# Mutations in a minibinder against a Hyloidea CARD domain-containing protein

Target, a CARD domain-containing protein from Hyloidea: MLSSLYLSVSGCASQEPAKREDQGAAAGDEKHFVDKHRTDLIQRVTLVAPILDDLLQMRLLPCEAYDTVRSINTNQEKMRALYDHVKSWGNKDKDKFLQSLRRHNSPLIRDLEEAKA

Starting minibinder: SSLMEYYYEAARDLAREGGISPGEPIRELEDALRRGDAEEFLRALKRVLRELPREKARYFAENMIYMAENHPVPEETARKIKRVAREILRELQ

Predicted structure:
Amino acid sequence: MLSSLYLSVSGCASQEPAKREDQGAAAGDEKHFVDKHRTDLIQRVTLVAPILDDLLQMRLLPCEAYDTVRSINTNQEKMRALYDHVKSWGNKDKDKFLQSLRRHNSPLIRDLEEAKA
Amino acid sequence: SSLMEYYYEAARDLAREGGISPGEPIRELEDALRRGDAEEFLRALKRVLRELPREKARYFAENMIYMAENHPVPEETARKIKRVAREILRELQ
Repeated sequence: MLSSLYLSVSGCASQEPAKREDQGAAAGDEKHFVDKHRTDLIQRVTLVAPILDDLLQMRLLPCEAYDTVRSINTNQEKMRALYDHVKSWGNKDKDKFLQSLRRHNSPLIRDLEEAKA
Repeated sequence: SSLMEYYYEAARDLAREGGISPGEPIRELEDALRRGDAEEFLRALKRVLRELPREKARYFAENMIYMAENHPVPEETARKIKRVAREILRELQ
């Protein structure tokens, strides 16, 4: 019953209106960290639920979206569904998402920031 | 949601990603969570982590330590969590 995967792949007419912030954001075409590492974050994040709870509390994710993402059966699909929302956020909101990632998935964020050789 | 609930959801979802059918360790995790039995929960969690891909198990265990140190849990529970996580990390070396 319920392929409880809610496989609505929302049409990504992918607009990335990344705006320059006062700090960290590069001019022009540079992506925010969470956009630059989208594939890695989708594939490698291990704790998703506490991130969703943070985003709900910060009002970055509406209740209906939270319920939909929370009900998805795998981490990767949860993260893909979450990114349908994140892709339209401004850089300050993406900073808040990154802060939640650091709080709940710190080893991965450390490794990605080190960008090691 | 409690810290154990976060671990349960993550372990279940990571196991599903790996094509691991719901099996005895996942059912034991759920049962232990319902009973509030932290010892049984951590024992079953260790078995699930041993079946995950190496990188996933490593990050999960490192996150367990970080979360136990940075979230309000009883000190004895935090110590048990960290002991299990360190055992997993040693096995992965």

All structures and binding outcomes described here come from computation, not experiment.

## 1. E17D/N63S

With E17D/N63S present, the binder's hold on the target is predicted to tighten. On binder helix 1, the shorter Asp17 keeps the hydrogen bonds to the backbone of target Asn75 and Gln76 and adds one to Thr74. Binder Asp13 gains a backbone-to-backbone hydrogen bond with target Asn75. On helix 4, Ser63 gives up the hydrogen bonds Asn63 made to target Thr46 and Asn105. Shorter side chains may let the binder settle closer, though neither mutation is tested alone. This mutant becomes the baseline.

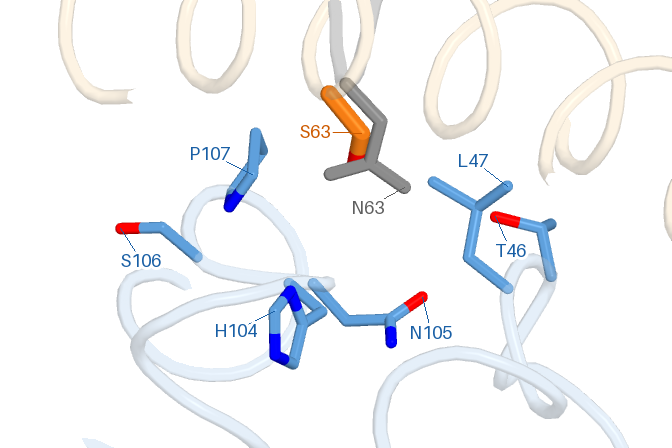
N63S near target Thr46, Leu47 and His104 to Pro107, with the old side chain gray, the new one orange and target residues blue. In every panel, a dashed line is a polar contact in that particular model; the text goes by what most predictions agree on, which may be fewer bonds.

## 2. A10P/L14M

Modelling places A10P/L14M far below the baseline, with no reliable bound arrangement. In the baseline, binder Ala10 rests against target Leu47, and binder Leu14 against target Thr46 and Asn75. Proline lacks a backbone NH and may distort helix 1, while methionine may fit differently from branched leucine.

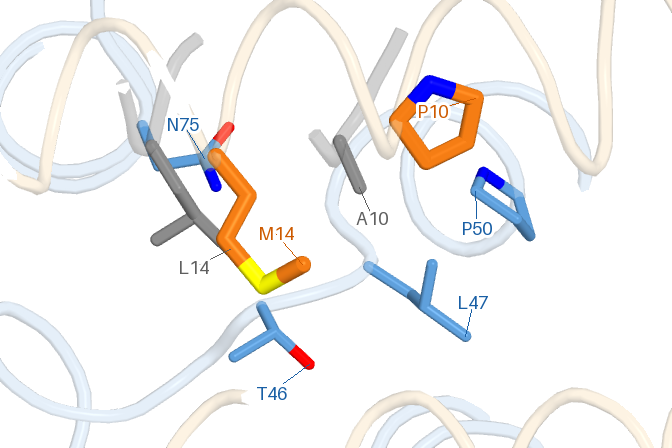
A10P and L14M near target Thr46, Leu47, Pro50 and Asn75.

## 3. Y66F/K80L

The computed affinity of Y66F/K80L is on par with the baseline. Phe66 meets target Arg103 and Ser106 just as tyrosine does, suggesting that the hydroxyl is dispensable. Binder position 80, on helix 5, has no lasting target contact with either side chain. Neither mutation is kept.

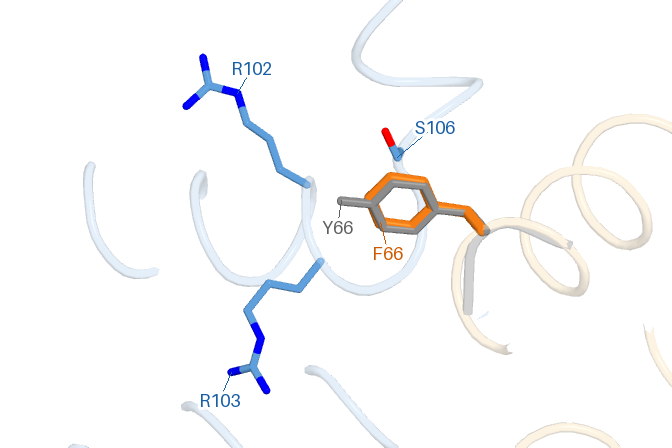
Y66F beside target Arg102, Arg103 and Ser106.

## 4. R16N/E62L

R16N/E62L is expected to bind more avidly than the baseline. Asn16 retains a hydrogen bond to the backbone of target Asn73 and contact with Thr74. Binder Arg12 gains a hydrogen bond to target Asn73, while binder Asp17 loses its bond to Thr74. Leu62 forfeits a salt bridge with target Arg110 but stays against Pro107, whose nonpolar ring plausibly suits leucine. The contacts do not reveal which mutation matters more. Both enter the baseline.

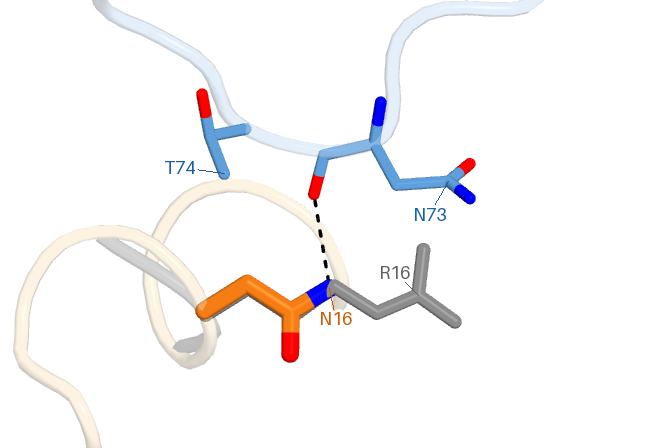
R16N beside target Asn73 and Thr74.

## 5. A10R/L14F

A10R/L14F is predicted to bind far less strongly, and no dependable complex emerges. Both mutations enlarge binder side chains facing target Thr46, Leu47 and Asn75, so crowding is a plausible cause.

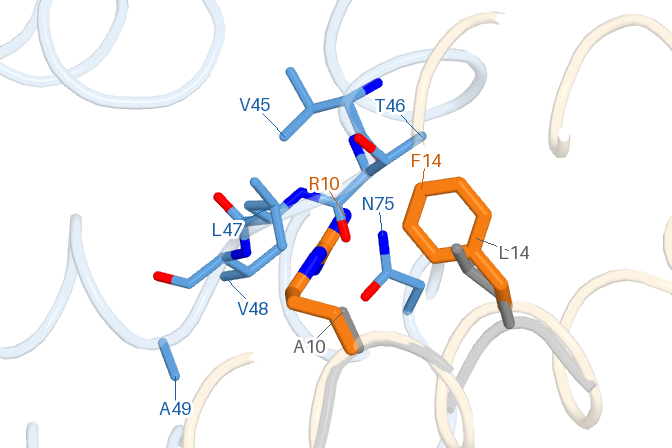
A10R and L14F laid onto the baseline pose, near target Val45 to Ala49 and Asn75.

## 6. L14F/D17Y

With L14F/D17Y, the modelled hold loosens greatly. Phe14 still reaches target Thr46 and Asn75, but Tyr17 lacks aspartate's hydrogen bonds to the backbone of target Asn75 and Gln76. Binder Ala10 leaves target Leu47, and binder Asp13 loses its backbone bond to target Asn75. The two rings may push helix 1 out of position.

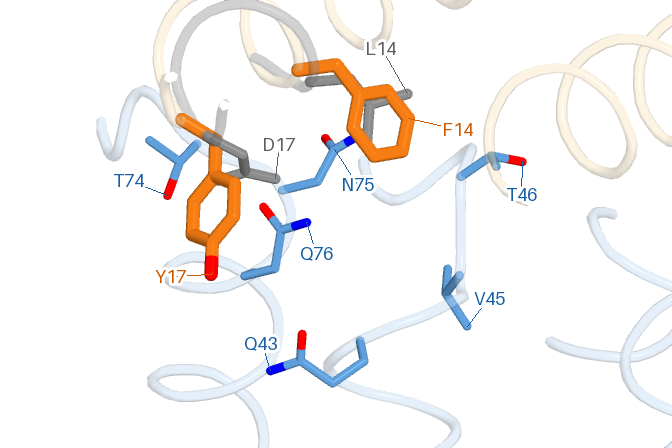
L14F and D17Y near target Thr46 and Thr74 to Gln76, with the old binder laid onto the new pose.

## 7. Y7F/K80L

Computation places Y7F/K80L level with the baseline. On helix 1, Phe7 makes fuller contact with target Leu47 than tyrosine does, but this nonpolar pairing brings no evident gain. Binder Leu80 again stays clear of the target, and the baseline stands.

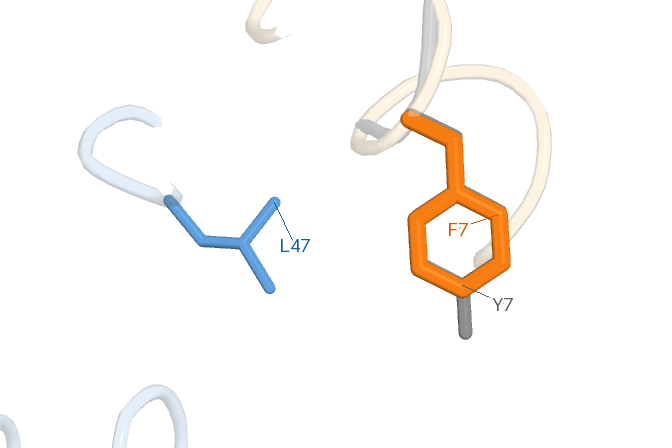
Y7F beside target Leu47.

## 8. Y59D/F60I

The computed affinity of Y59D/F60I declines relative to the baseline. Binder Tyr59, on helix 4, hydrogen-bonds to target Arg44 and Asp111 and lies against Pro107 and Leu108. The short Asp59 keeps none of this and only grazes target Arg44 and Thr46. Binder position 60 trades target Leu47 for Thr46, and the salt bridge from binder Glu55 to target Arg44 disappears. Losing the tyrosine is the likelier cause, though it is not isolated.

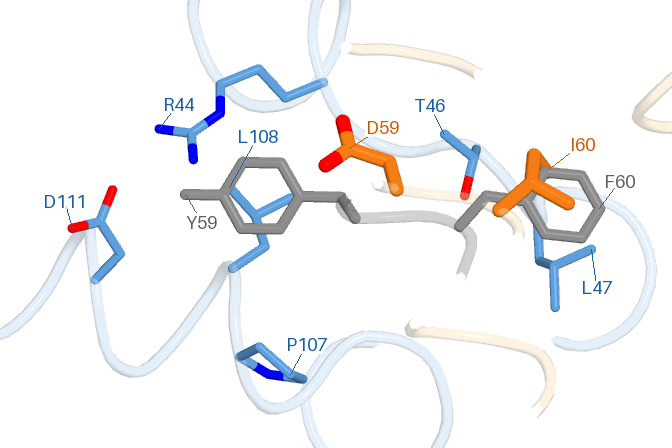
Y59D and F60I among target Arg44, Thr46, Leu47, Pro107, Leu108 and Asp111.

## 9. S2R/K56L

S2R/K56L is expected to bind about as well as the baseline. Arg2, near the binder's N terminus, adds a salt bridge with target Asp53. On helix 4, Leu56 exchanges lysine's hydrogen bond to the backbone of target Gln43 for contact with Arg44 and Thr46. These changes may be minor or may cancel, and neither is kept.

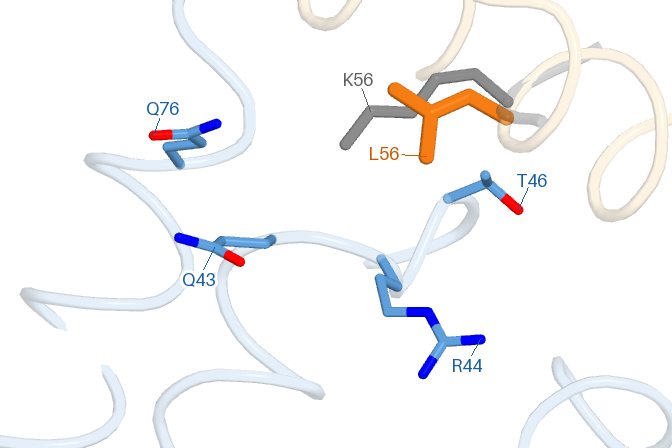
K56L near target Gln43, Arg44, Thr46 and Gln76.

## 10. Y7N/D17S

Y7N/D17S is predicted to bind less strongly. Asn7, like tyrosine, only brushes target Leu47. Ser17 hydrogen-bonds to target Asn75 but loses Thr74 and Gln76, and binder Asp13 loses its backbone bond to target Asn75. Serine is probably a poor substitute for a carboxylate that can accept several hydrogen bonds from the target backbone.

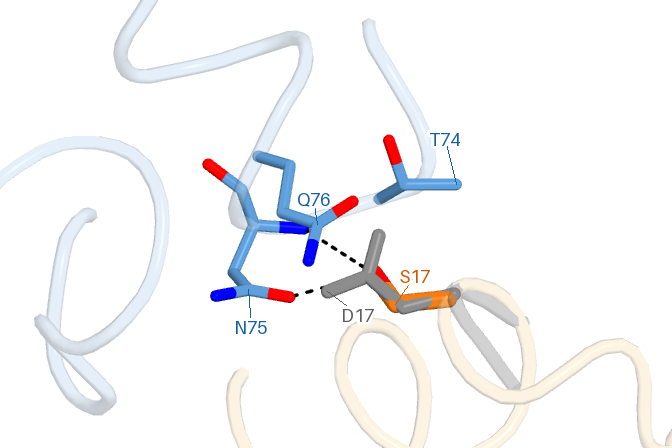
D17S beside target Thr74, Asn75 and Gln76.

## 11. S1A/R58N

With S1A/R58N, the predicted hold stays about the same. Binder Ser1 only skims target Asp53 and Arg70, and alanine skims Asp53 alone. Asn58 drops arginine's marginal contact with target Asp111. Both positions appear peripheral, and the baseline is retained.

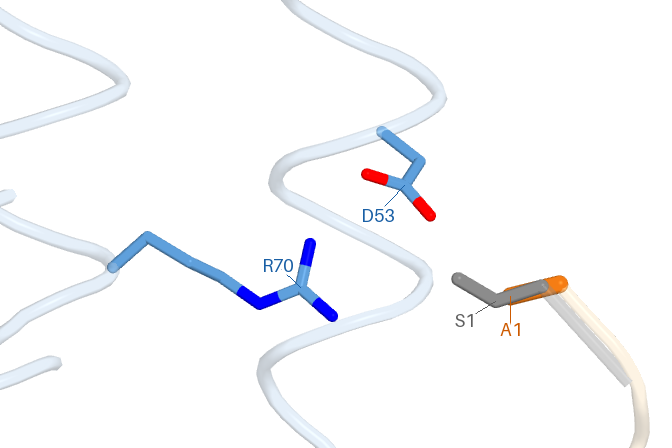
S1A near target Asp53 and Arg70.

## 12. Y6F/D17K

Modelling puts Y6F/D17K far below the baseline and yields no trustworthy placement. Phe6 lacks the hydroxyl that lets binder Tyr6 hydrogen-bond to target Asp53. Lys17 puts a long, positive hydrogen-bond donor where aspartate accepts bonds from the backbone of target Asn75 and Gln76. Either change could contribute.

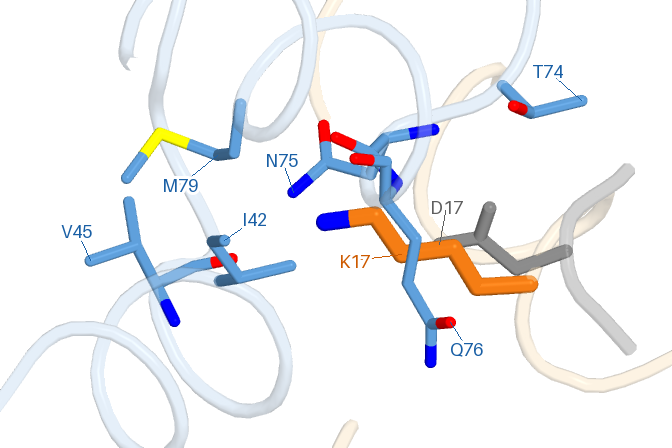
D17K laid onto the baseline pose, near target Ile42, Val45, Thr74 to Gln76 and Met79.

## 13. R12K/L14F

The computed affinity of R12K/L14F falls far below the baseline. Lys12 loses arginine's hydrogen bond to target Asn73, though it also escapes the nearby positive charge of target Lys78. Phe14 keeps leucine's partners, yet binder Ala10 again parts from target Leu47 and the binder's Asp13 backbone bond breaks. The repetition points toward the bulk of Phe14.

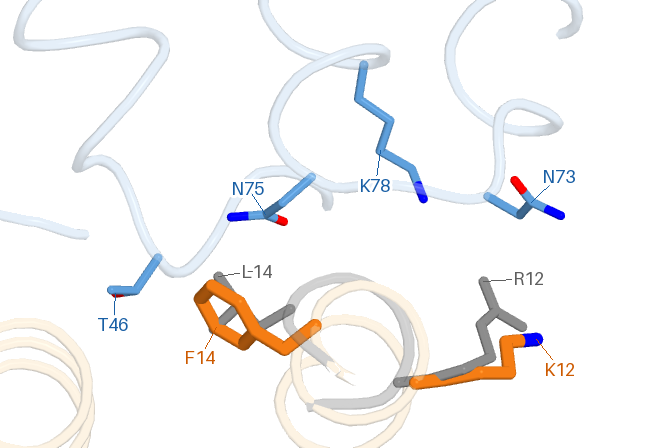
R12K and L14F near target Thr46, Asn73, Asn75 and Lys78.

## 14. L14P/E55D

L14P/E55D is expected to bind far less avidly, with no credible docked structure. Proline removes leucine's bulk from between target Thr46 and Asn75 and may kink binder helix 1. The shorter Asp55 might also struggle to keep glutamate's salt bridge with target Arg44.

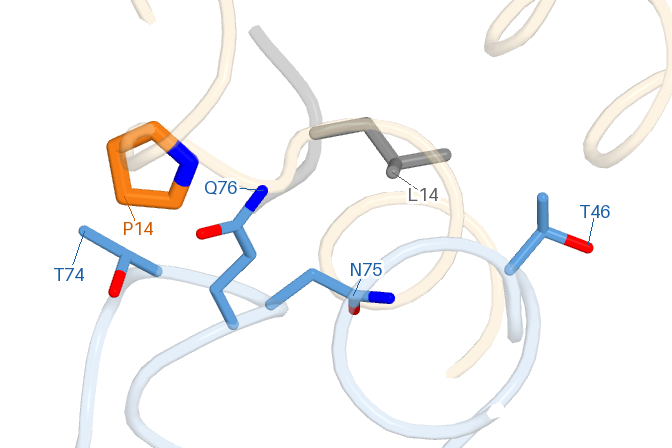
L14P laid onto the baseline pose, near target Thr46 and Thr74 to Gln76.

## 15. N16F/Y66V

N16F/Y66V is predicted to bind less strongly. Phe16 touches target Asn73 without asparagine's hydrogen bond to its backbone, and binder Arg12 also loses its bond to that residue. Val66 meets target Pro107 instead of Arg103 and Ser106. Lost polar bonding and the missing ring at position 66 are both plausible causes.

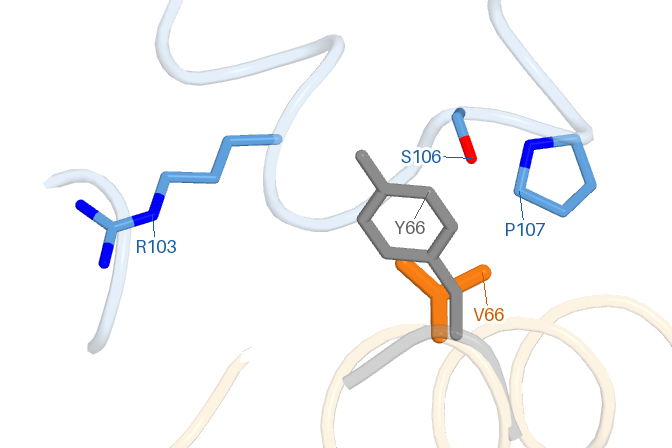
Y66V near target Arg103, Ser106 and Pro107, with the old binder laid onto the new pose.

## 16. L14N/N16Y

With L14N/N16Y, the modelled hold loosens sharply. Polar Asn14 keeps target Thr46 but loses Asn75, and Tyr16 finds no stable partner. Binder Glu9 loses its salt bridge to target Lys78, and binder Arg12 its bond to target Asn73, suggesting a disturbance along helix 1.

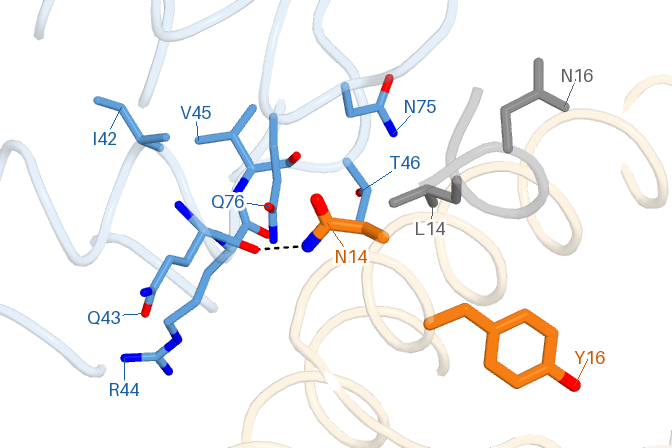
L14N and N16Y near target Ile42 to Thr46, Asn75 and Gln76.

## 17. E9L/L14F

Computation ranks E9L/L14F far below the baseline. Binder Glu9 forms salt bridges with target Arg70 and Lys78, which uncharged leucine cannot replace. Phe14 has no persistent contact here, and binder Ala10 and Asp13 again lose their respective contact with target Leu47 and backbone bond to Asn75. Lost charge pairing may compound a poor fit.

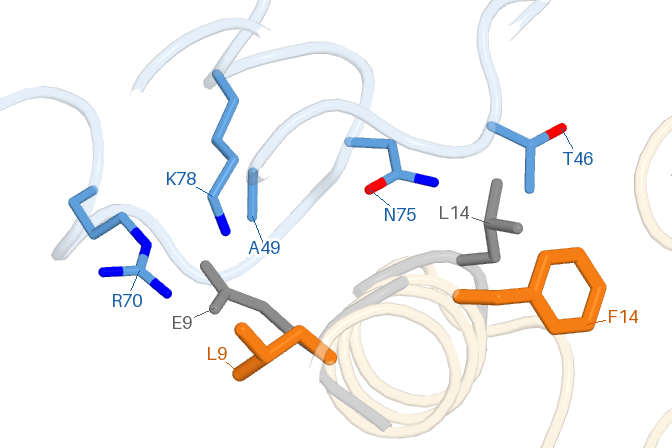
E9L and L14F near target Thr46, Ala49, Arg70, Asn75 and Lys78.

## 18. Y6L/K56L

The computed affinity of Y6L/K56L drops steeply from the baseline. Binder Tyr6 covers target Ala49, Pro50 and Asp53 and hydrogen-bonds to Asp53, whereas leucine reaches only Pro50. Leu56 again loses the bond to target Gln43. Because K56L is tolerated alongside S2R, Y6L is the likelier cause.

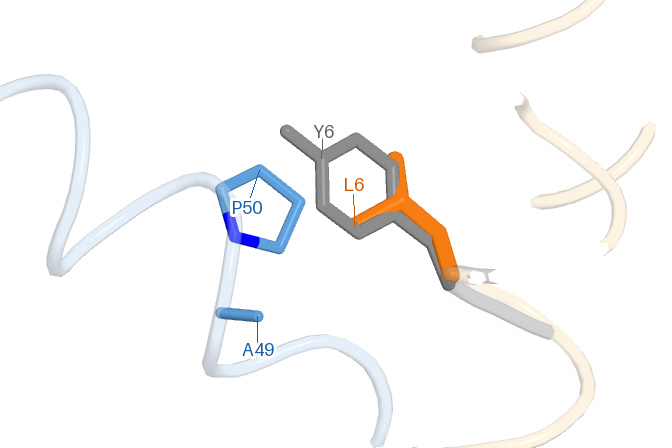
Y6L near target Ala49 and Pro50, with the old binder laid onto the new pose.

## 19. L14F/H71M

L14F/H71M is expected to bind far less avidly than the baseline. Binder position 71, in a loop, only grazes target His104 with either side chain. Phe14 touches target Thr46 and Asn75, while binder Ala10 once more leaves target Leu47. These small contact changes do not explain the size of the drop, but every mutant carrying L14F fares similarly.

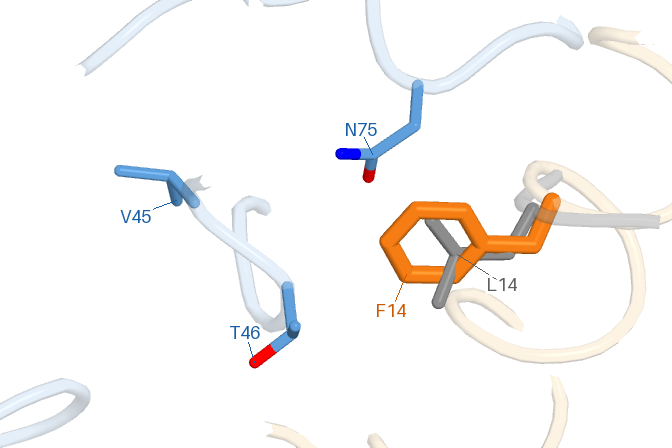
L14F near target Val45, Thr46 and Asn75, with the old binder laid onto the new pose.

## Final design

The best design is the fourth mutant, which carries R16N/E17D/E62L/N63S and is predicted to bind better than the start, with a confidently modelled interface.

Final sequence: SSLMEYYYEAARDLANDGGISPGEPIRELEDALRRGDAEEFLRALKRVLRELPREKARYFALSMIYMAENHPVPEETARKIKRVAREILRELQ

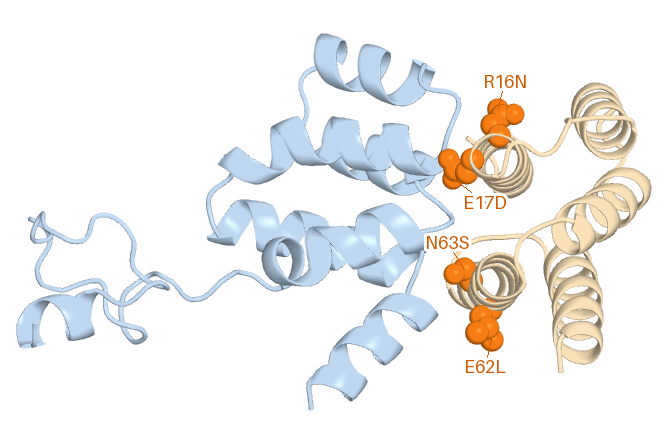
The final complex, with the target pale blue, the binder pale orange and side chains that differ from the start as orange spheres.

## What this target wants from a binder

The predictions favor an interface built on binder helices 1 and 4, although paired mutations make each single-position preference an inference. On helix 1, they favor Tyr6 against target Pro50 and Asp53, acidic residues at 9 and 13 facing the target's Arg70 and Lys78 patch, and a small Ala10 against target Leu47. Binder Leu14 appears to suit target Thr46 and Asn75 closely, since every mutant replacing it is predicted to be far weaker. Compact hydrogen-bonding side chains, binder Asn16 and Asp17, suit the backbone of target Asn73 to Gln76.

On helix 4, the predictions favor Tyr59 bridging target Arg44 and Asp111, Leu62 against target Pro107 together with a small Ser63, and an aromatic ring at 66 beside target Arg103 and Ser106. Binder positions 1, 2, 56, 58 and 80 appear to tolerate the substitutions tried.

The predictions disfavor proline within helix 1, added bulk at 10 or 14, aromatic rings at 16 or 17, and loss of the carboxylates at 9 and 17 or the tyrosines at 6 and 59.